User: The target is a GntR family transcriptional regulator.

Target sequence: MFIRINPRSSTPLYEQVMEQVKELIAKGILESGEQLPSVRDLASQIVLNPNTVSKAYKELERNGVIVTIRGKGTFVADASDRKLDLKQLEQLRQQLQRLVIEATYAGIKKEELTQWIEEEFQTLKGEGDRNAD

Starting minibinder sequence: MTLEEKLKLIEKQAEGFHEAQRKMMRRIAEEYGLSEEEANEIHMAVEMAMLRLFQKAAEEVEAEMAEEAAQ

In silico complex, binder last:
Amino acid sequence: MFIRINPRSSTPLYEQVMEQVKELIAKGILESGEQLPSVRDLASQIVLNPNTVSKAYKELERNGVIVTIRGKGTFVADASDRKLDLKQLEQLRQQLQRLVIEATYAGIKKEELTQWIEEEFQTLKGEGDRNAD
Amino acid sequence: MTLEEKLKLIEKQAEGFHEAQRKMMRRIAEEYGLSEEEANEIHMAVEMAMLRLFQKAAEEVEAEMAEEAAQ
């Protein structure tokens, strides 16, 4: 599980870990039922305080993204068990609203913005392989 | 190759290795009749060793980028 941390980012370190774990799952790099590194092992590998990684794992578990099975470890949860946190959903809607407003101000049409969204989903699945130029 | 392009390739290699290793471990576990716990222990040990290598490679590139940005 390859994660990069940027200490200079305004994003808290535990949120960076959470976001990159979710990204790897969304890409299909981490599959449902796959075991994750322990808090201690991951913290050692990416050179973070174990408490930071622990906080990230606790938040991921609260949201149903991962599950800890006592005596066995931490695993990617089944997609059907994932919970939509109402706060996270509201934040996503607010981010989308801001994007739509800024795009409208810049003269970007709905059809173009919709195409950008489709391209991002293709990139996430790896179906939009870039040709080497 | 730019330093940013090197980082991107390291990430892509790390992701590709993870996928390949998972598929190989599934195949080996079935062939040798490993329990899920045994397969996970071996997979995790290999995964941690390879993550160390990818993290070190990325750290070297990031250090070079930070030096260039400071100029």

Model: All structures and binding outcomes here are computed predictions, not measurements.

User: Classify the effect of the binder substitutions E19→D + F54→S on binding as increased, decreased, or unchanged.

Model: Decreased, in the prediction. In the starting binder, E19 on helix 1 rests against the target's I29, and F54 on helix 2 against the target's F2. The mutant cannot be placed reliably on the target, so its contacts are unknown. Shorter polar side chains plausibly cover these hydrophobic residues less well, but neither substitution can be blamed alone. The start remains the parent sequence.

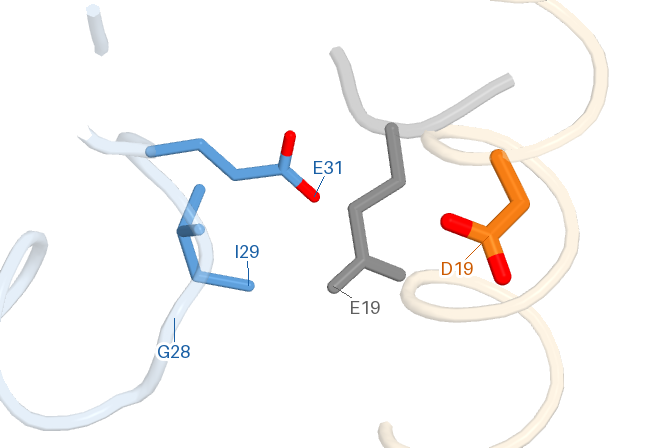
E19→D laid onto the parent's pose near target G28, I29 and E31, with the old side chain gray, the new one orange and target residues blue. Dashes in these pictures mark polar contacts in a single prediction; a bond that most other predictions lack is treated as absent in the text.

User: How would you describe the impact of E19→I on binding?

Model: Positive, most likely. Isoleucine meets the target's I29, as glutamate does in the parent. The partner is the same, so the predicted gain probably comes from a better chemical match: a branched hydrocarbon can cover I29 without the cost of drawing a charge away from water. This mutant becomes the parent sequence.

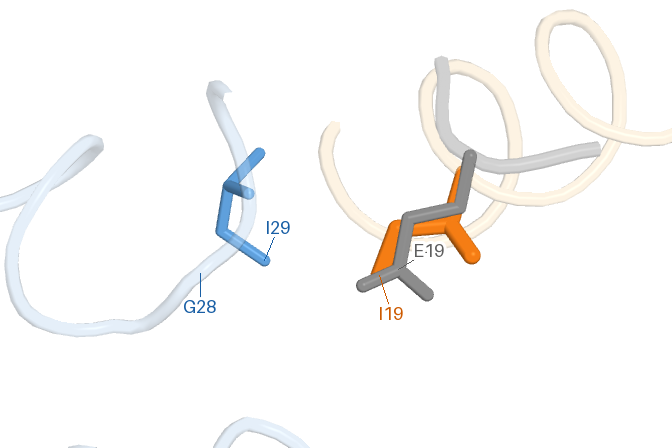
E19→I beside target G28 and I29.

User: Does K12→M + E59→D make this binder stickier to the target?

Model: Yes, it is predicted to be stickier. On helix 1, K12 only grazes the target's D129, and methionine finds no lasting partner. On helix 2, E59 hardly reaches the target's V47, whereas the shorter aspartate forms a salt bridge with the target's R4.

Elsewhere, binder R22 gains a hydrogen bond to target N131, and binder K23 bonds to the backbone of target R130 and N131. Binder E11 loses its bridge to R4, and binder L51 leaves target Q45. The new polar contacts may outweigh these losses, though the credit cannot be divided. Both substitutions are carried forward.

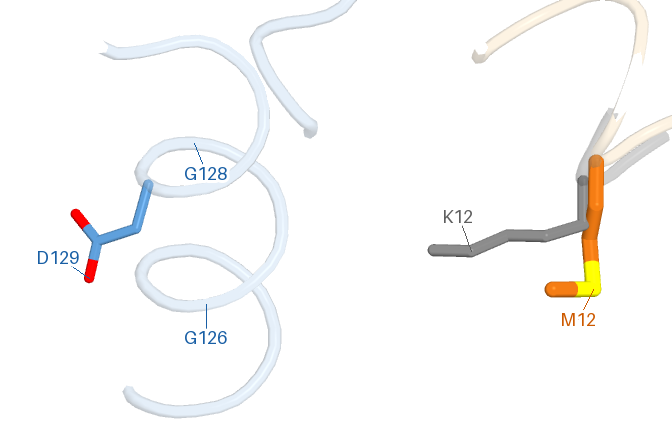
K12→M near target G126, G128 and D129.

User: What's the likely effect of I10→W?

Model: Likely a large loss in binding. I10 on helix 1 lies against the target's F2, while tryptophan makes no consistent contact with the target. Binder M48 also loses its backbone hydrogen bond to target Q45, although binder L51 regains contact there. The bulky ring probably cannot fit where isoleucine sits. The parent sequence stays.

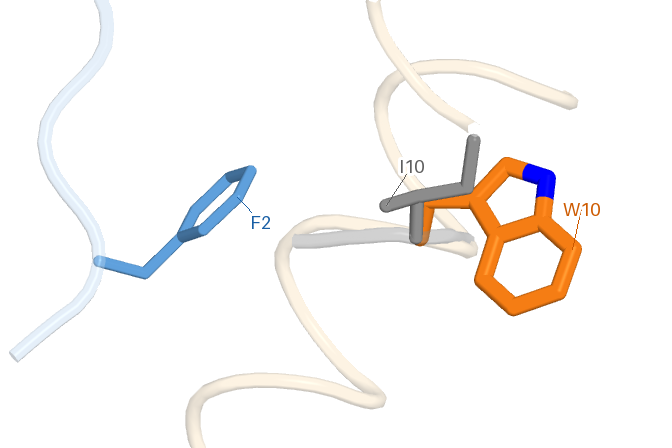
I10→W next to target F2.

User: I only have budget for mutants that improve binding. Does M48→V qualify?

Model: It doesn't; predicted binding goes down. From helix 2, M48 stretches across the target's P37, D41 and Q45, and its backbone hydrogen-bonds to Q45. Valine keeps only the D41 contact. This patch seems to need the reach of a long, flexible side chain, so M48 is kept.

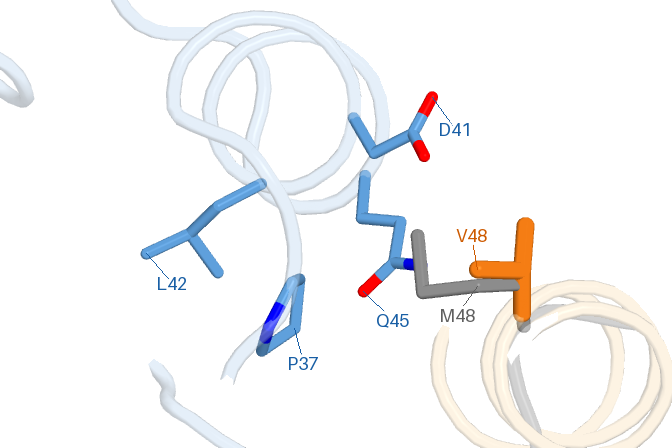
M48→V among target P37, D41, L42 and Q45.

User: Is binding increased, decreased, or unchanged with R52→T + D59→Y?

Model: Decreased, as modelled. Both sites are on helix 2. Threonine hydrogen-bonds to the target's Q45, which R52 only brushes, but tyrosine gives up the salt bridge from D59 to the target's R4 and finds no replacement. Binder Q55 and A58 lose contacts with R4 too. A looser hold on R4 may cost more than the Q45 bonds return, though the substitutions are not separated here. Neither is kept.

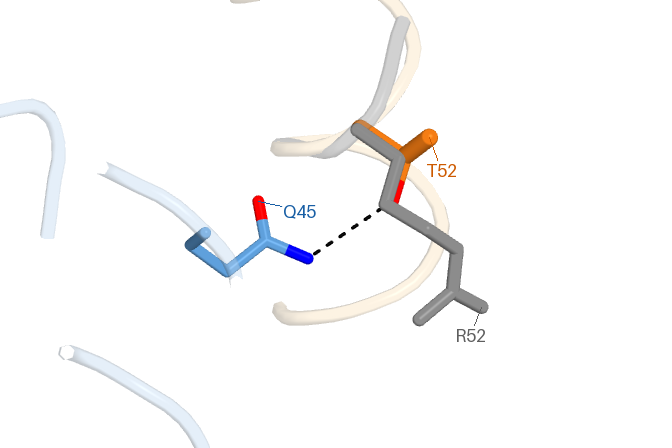
R52→T beside target Q45.

User: How would you describe the impact of N40→R?

Model: Negligible, most likely. N40 on helix 2 skims the target's Q35 and F75. The longer arginine settles against F75, and binder R22 gains contact with target E34, yet predicted binding stays about level. Extra contact at this apparently peripheral spot seems to be worth little, and the parent sequence is unchanged.

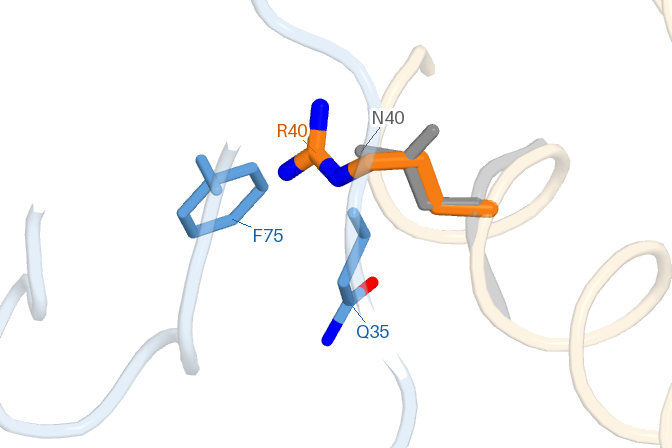
N40→R near target Q35 and F75.

User: Does K23→E + L51→D make the binder stickier?

Model: No, it is predicted to be far less sticky. In the parent, K23 on helix 1 hydrogen-bonds to the backbone of target R130, N131 and A132 and pairs with target D133. L51 on helix 2 covers target M1 and F2. No dependable bound arrangement emerges for the mutant. Glutamate would face a like charge, and aspartate would put a charge against a hydrophobic patch, so either or both could be responsible. Neither is carried forward.

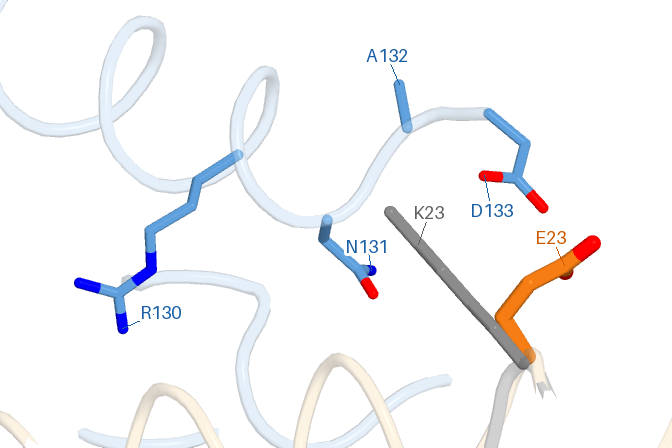
K23→E laid onto the parent's pose, with target R130, N131, A132 and D133.

User: What's the likely effect of R22→K + Q55→E?

Model: Likely a steep loss in binding. On helix 1, lysine preserves the salt bridges from R22 to target E31 and E34, but not the hydrogen bonds to target N131 and the backbone of target I29. On helix 2, glutamate still touches target F2 and now forms a salt bridge with target R4, but loses the bond from Q55 to the backbone of target I3. Charge pairing apparently cannot stand in for these hydrogen bonds, though each substitution's share is unclear. The parent sequence stands.

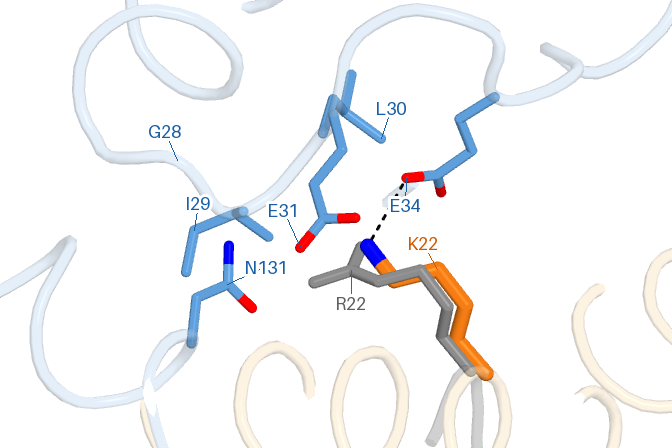
R22→K with target G28, I29, L30, E31, E34 and N131.

User: If I can pay only for improved binding, does Q55→Y qualify?

Model: It doesn't; computed binding drops sharply. Tyrosine keeps the contact with target F2 and the bond to the target's I3 backbone, and also reaches target Q45 and I46. However, it loses the hydrogen bond to target R4. On the other helix, binder E15 loses a salt bridge to target R130, and binder K23 loses bonds to the backbone of target N131 and A132. The large ring may shift how the whole binder sits. Q55 stays.

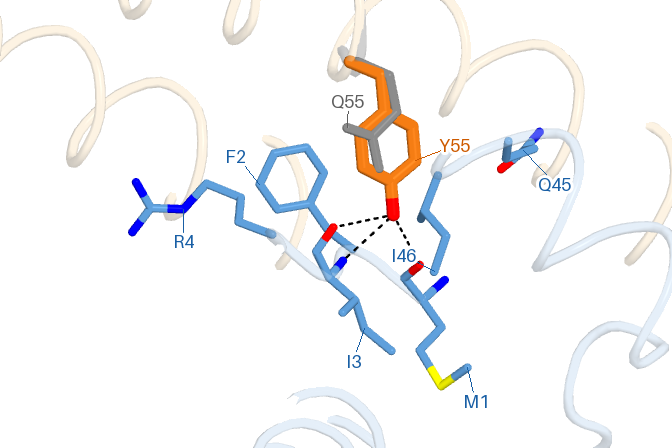
Q55→Y among target M1, F2, I3, R4, Q45 and I46.

User: Classify the effect of E47→L on binding as increased, decreased, or unchanged.

Model: Increased, according to the prediction. E47 on helix 2 hydrogen-bonds to the backbone of the target's M1, while leucine makes only glancing contact with it. Binder H18 gains contact with M1 but loses its bond to the target's I29 backbone. At target Q45, binder L51 gains contact and binder M48 loses its backbone bond. These trades do not clearly explain the gain; removing a charge beside the hydrophobic M1 may help. This mutant becomes the parent sequence.

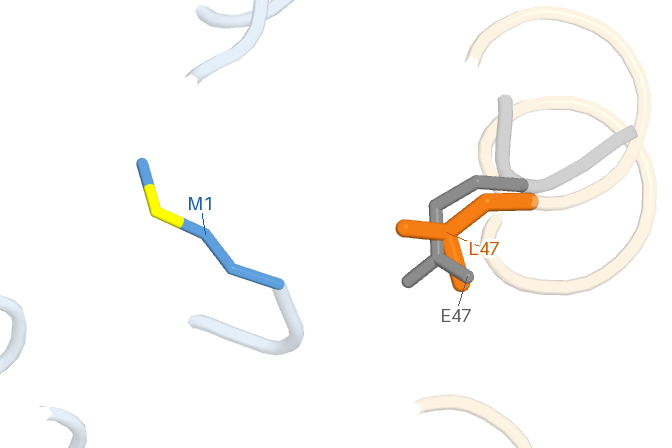
E47→L beside target M1.

User: How would you describe the impact of H18→I on binding?

Model: Strongly negative, most likely. H18 on helix 1 nestles among the target's M1, I29, L30 and E34 and hydrogen-bonds to E34. Isoleucine retains only I29, while binder I19 and L51 lose touch with target R130 and Q45, respectively. The site appears to suit a flat ring that can both fill space and donate a hydrogen bond, so H18 is kept.

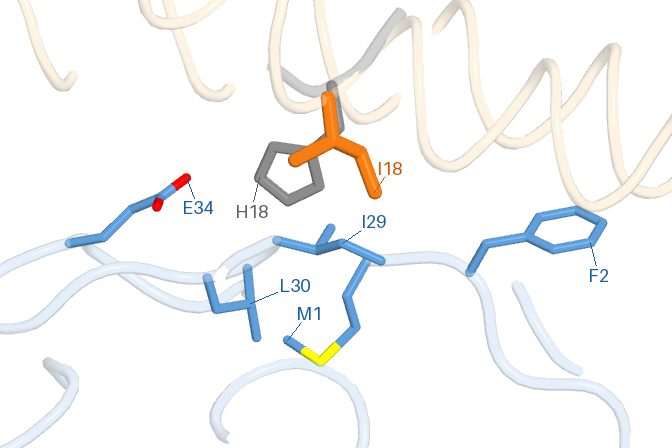
H18→I with target M1, F2, I29, L30 and E34.

User: Does E15→V + A58→W make the binder stickier?

Model: No, much less sticky in the model. E15 on helix 1 lies along target L24 and I29 and forms a salt bridge with target K27. Valine avoids the nearby like charge of target E127, but holds only I29. On helix 2, tryptophan adds target F2 to the contact A58 has with target R4, and binder E11 also engages R4. Meanwhile, binder H18 and I19 come away from I29. Helix 1 may be partly unseated, by either substitution or both. Neither is kept.

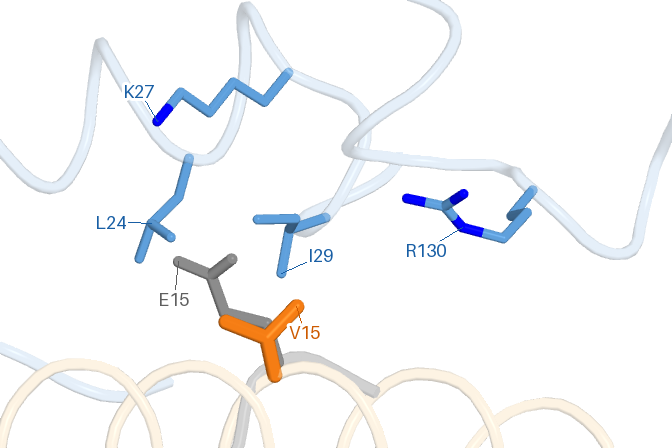
E15→V near target L24, K27, I29 and R130.

User: What's the likely effect of Q55→E on its own?

Model: Likely a loss in binding. Glutamate stays against target F2 but exchanges the hydrogen bonds to target I3 and R4 for a salt bridge with R4, and binder L51 slips off target Q45. Glutamine's amide can donate a hydrogen bond to a backbone carbonyl, which a carboxylate cannot. The larger predicted drop with R22→K + Q55→E suggests that R22→K has its own cost, although that mutant has a different parent. Q55 is retained.

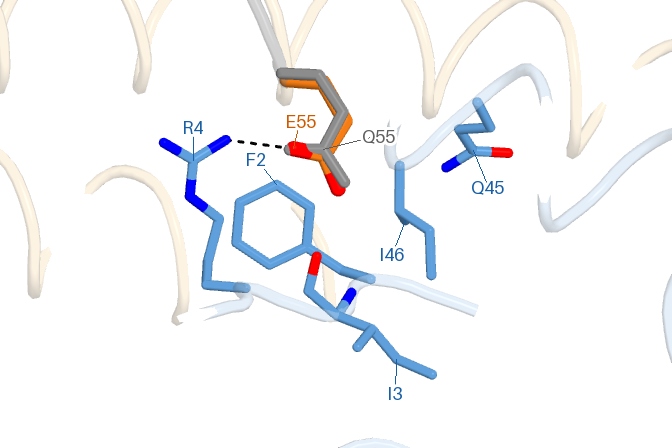
Q55→E with target F2, I3, R4, Q45 and I46.

User: My budget covers only gains in binding. Does L51→N + Q55→F qualify?

Model: It doesn't; binding is expected to fall. Asparagine scarcely reaches target M1, F2 and Q45, which L51 covers. Phenylalanine spreads over target F2, I3, R4, Q45 and I46 but makes none of glutamine's hydrogen bonds. Binder H18 also leaves target M1 and L30. New bonds from binder H43 to target E34 and from the binder's M48 backbone to Q45 apparently do not compensate. Lost hydrophobic cover and lost hydrogen bonds could both contribute, and the parent sequence stays.

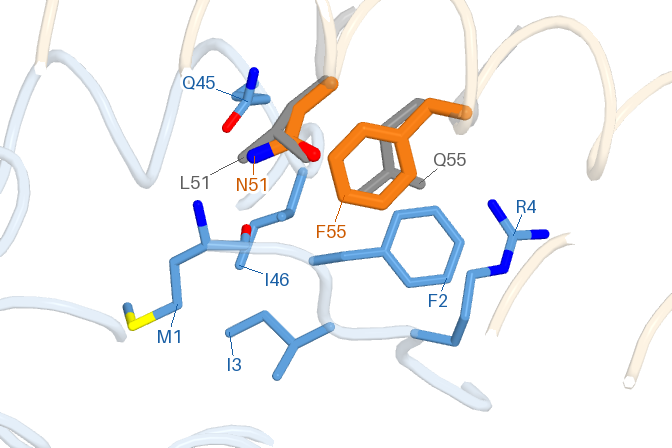
L51→N + Q55→F among target M1, F2, I3, R4, Q45 and I46.

User: Would you class binding after M44→R as increased, decreased, or unchanged?

Model: Greatly decreased, as computed. M44 on helix 2 lies along the target's loop of Q35, L36 and P37. Arginine hydrogen-bonds to Q35 but abandons L36 and P37, and the neighbouring binder residue M48 loses target P37 and Q45. The methionines seem to form a shared hydrophobic surface that a charged group disrupts. M44 stays.

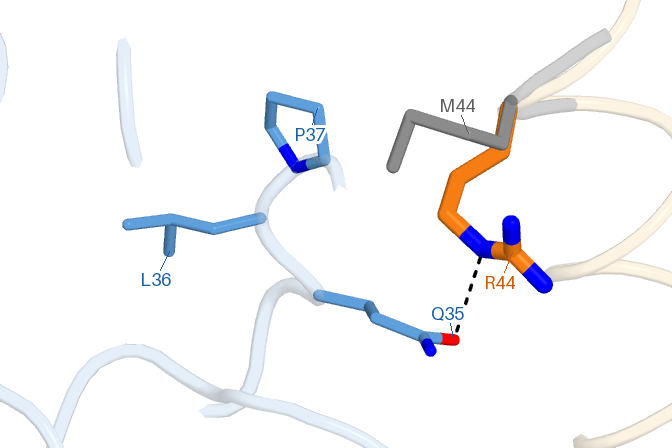
M44→R beside target Q35, L36 and P37.

User: How would you describe the impact of L51→F?

Model: Negligible, most likely. Phenylalanine contacts target M1, F2 and Q45 just as leucine does. Binder E11 loses contact with F2, and binder M48 with target P37, with little net predicted effect. The position appears to tolerate a larger hydrophobic side chain without rewarding it, so the parent sequence keeps L51.

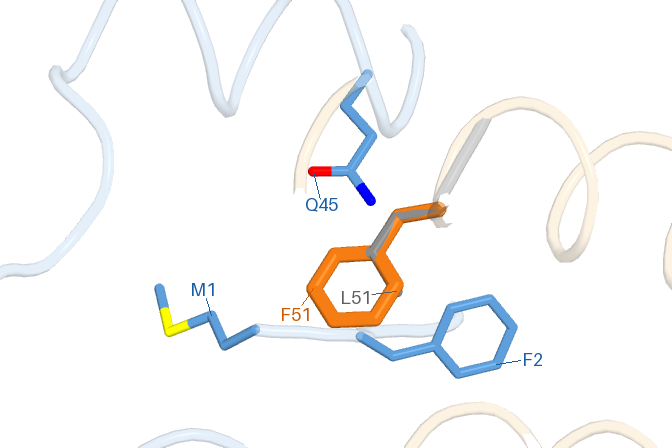
L51→F with target M1, F2 and Q45.

User: Does E11→G make the binder stickier?

Model: No, it is predicted to be about equally sticky. E11 on helix 1 leans on target F2 and forms a salt bridge with target K27, while glycine keeps only a faint contact with F2. The contacts do not explain why this costs so little, though binder E15 also pairs with K27 and may make E11 dispensable. The substitution is not carried forward.

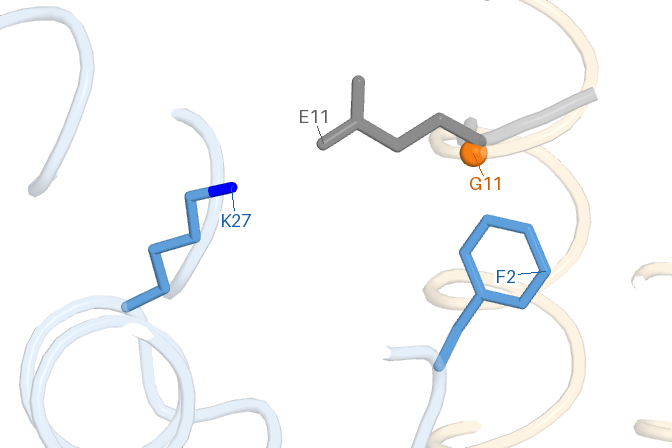
E11→G near target F2 and K27.

User: Which design is best overall?

Model: The one carrying K12→M + E19→I + E47→L + E59→D. It is predicted to bind far better than the start, and its interface is modelled with confidence.

Its sequence is: MTLEEKLKLIEMQAEGFHIAQRKMMRRIAEEYGLSEEEANEIHMAVLMAMLRLFQKAADEVEAEMAEEAAQ

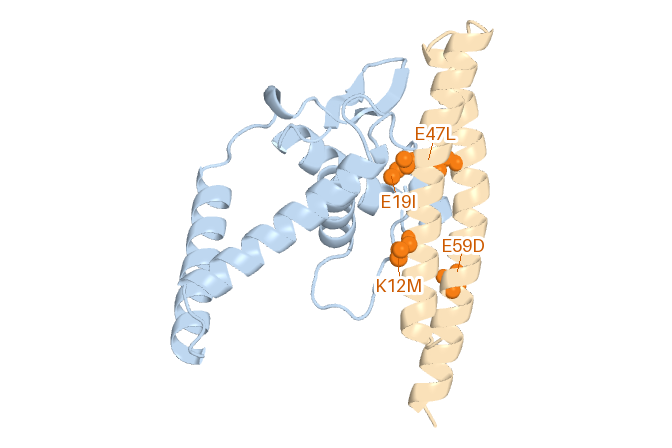
The whole final complex, with the target pale blue, the binder pale orange and side chains that differ from the start as orange spheres.

User: What does this target want from a binder?

Model: On helix 1, the predictions favor hydrophobic cover for target I29, surrounded by specific polar contacts. Binder I19 supplies the cover, and binder H18 fits beside it while bonding to target E34. They also appear to favor binder E15 opposite target K27, binder R22 at target E31 and E34, and binder K23 along the target's C-terminal tail, although that evidence comes from paired substitutions.

On helix 2, they favor long, flexible hydrophobic side chains at binder positions 44 and 48, over the target's stretch from Q35 to Q45. Leucine is preferred to glutamate at binder position 47, and leucine or phenylalanine suits position 51 against target M1 and F2. Binder Q55, which bonds to target I3 and R4, fares better than every replacement tried, and the acidic binder residues D59 and E62 pair with R4.

The predictions disfavor tryptophan at binder position 10, isoleucine at 18, arginine at 44, valine at 48 and, less certainly, small polar residues at 51. Positions 11 and 40 look more forgiving. Added bulk or a new salt bridge brings no predicted benefit here when it displaces a well-placed hydrogen bond.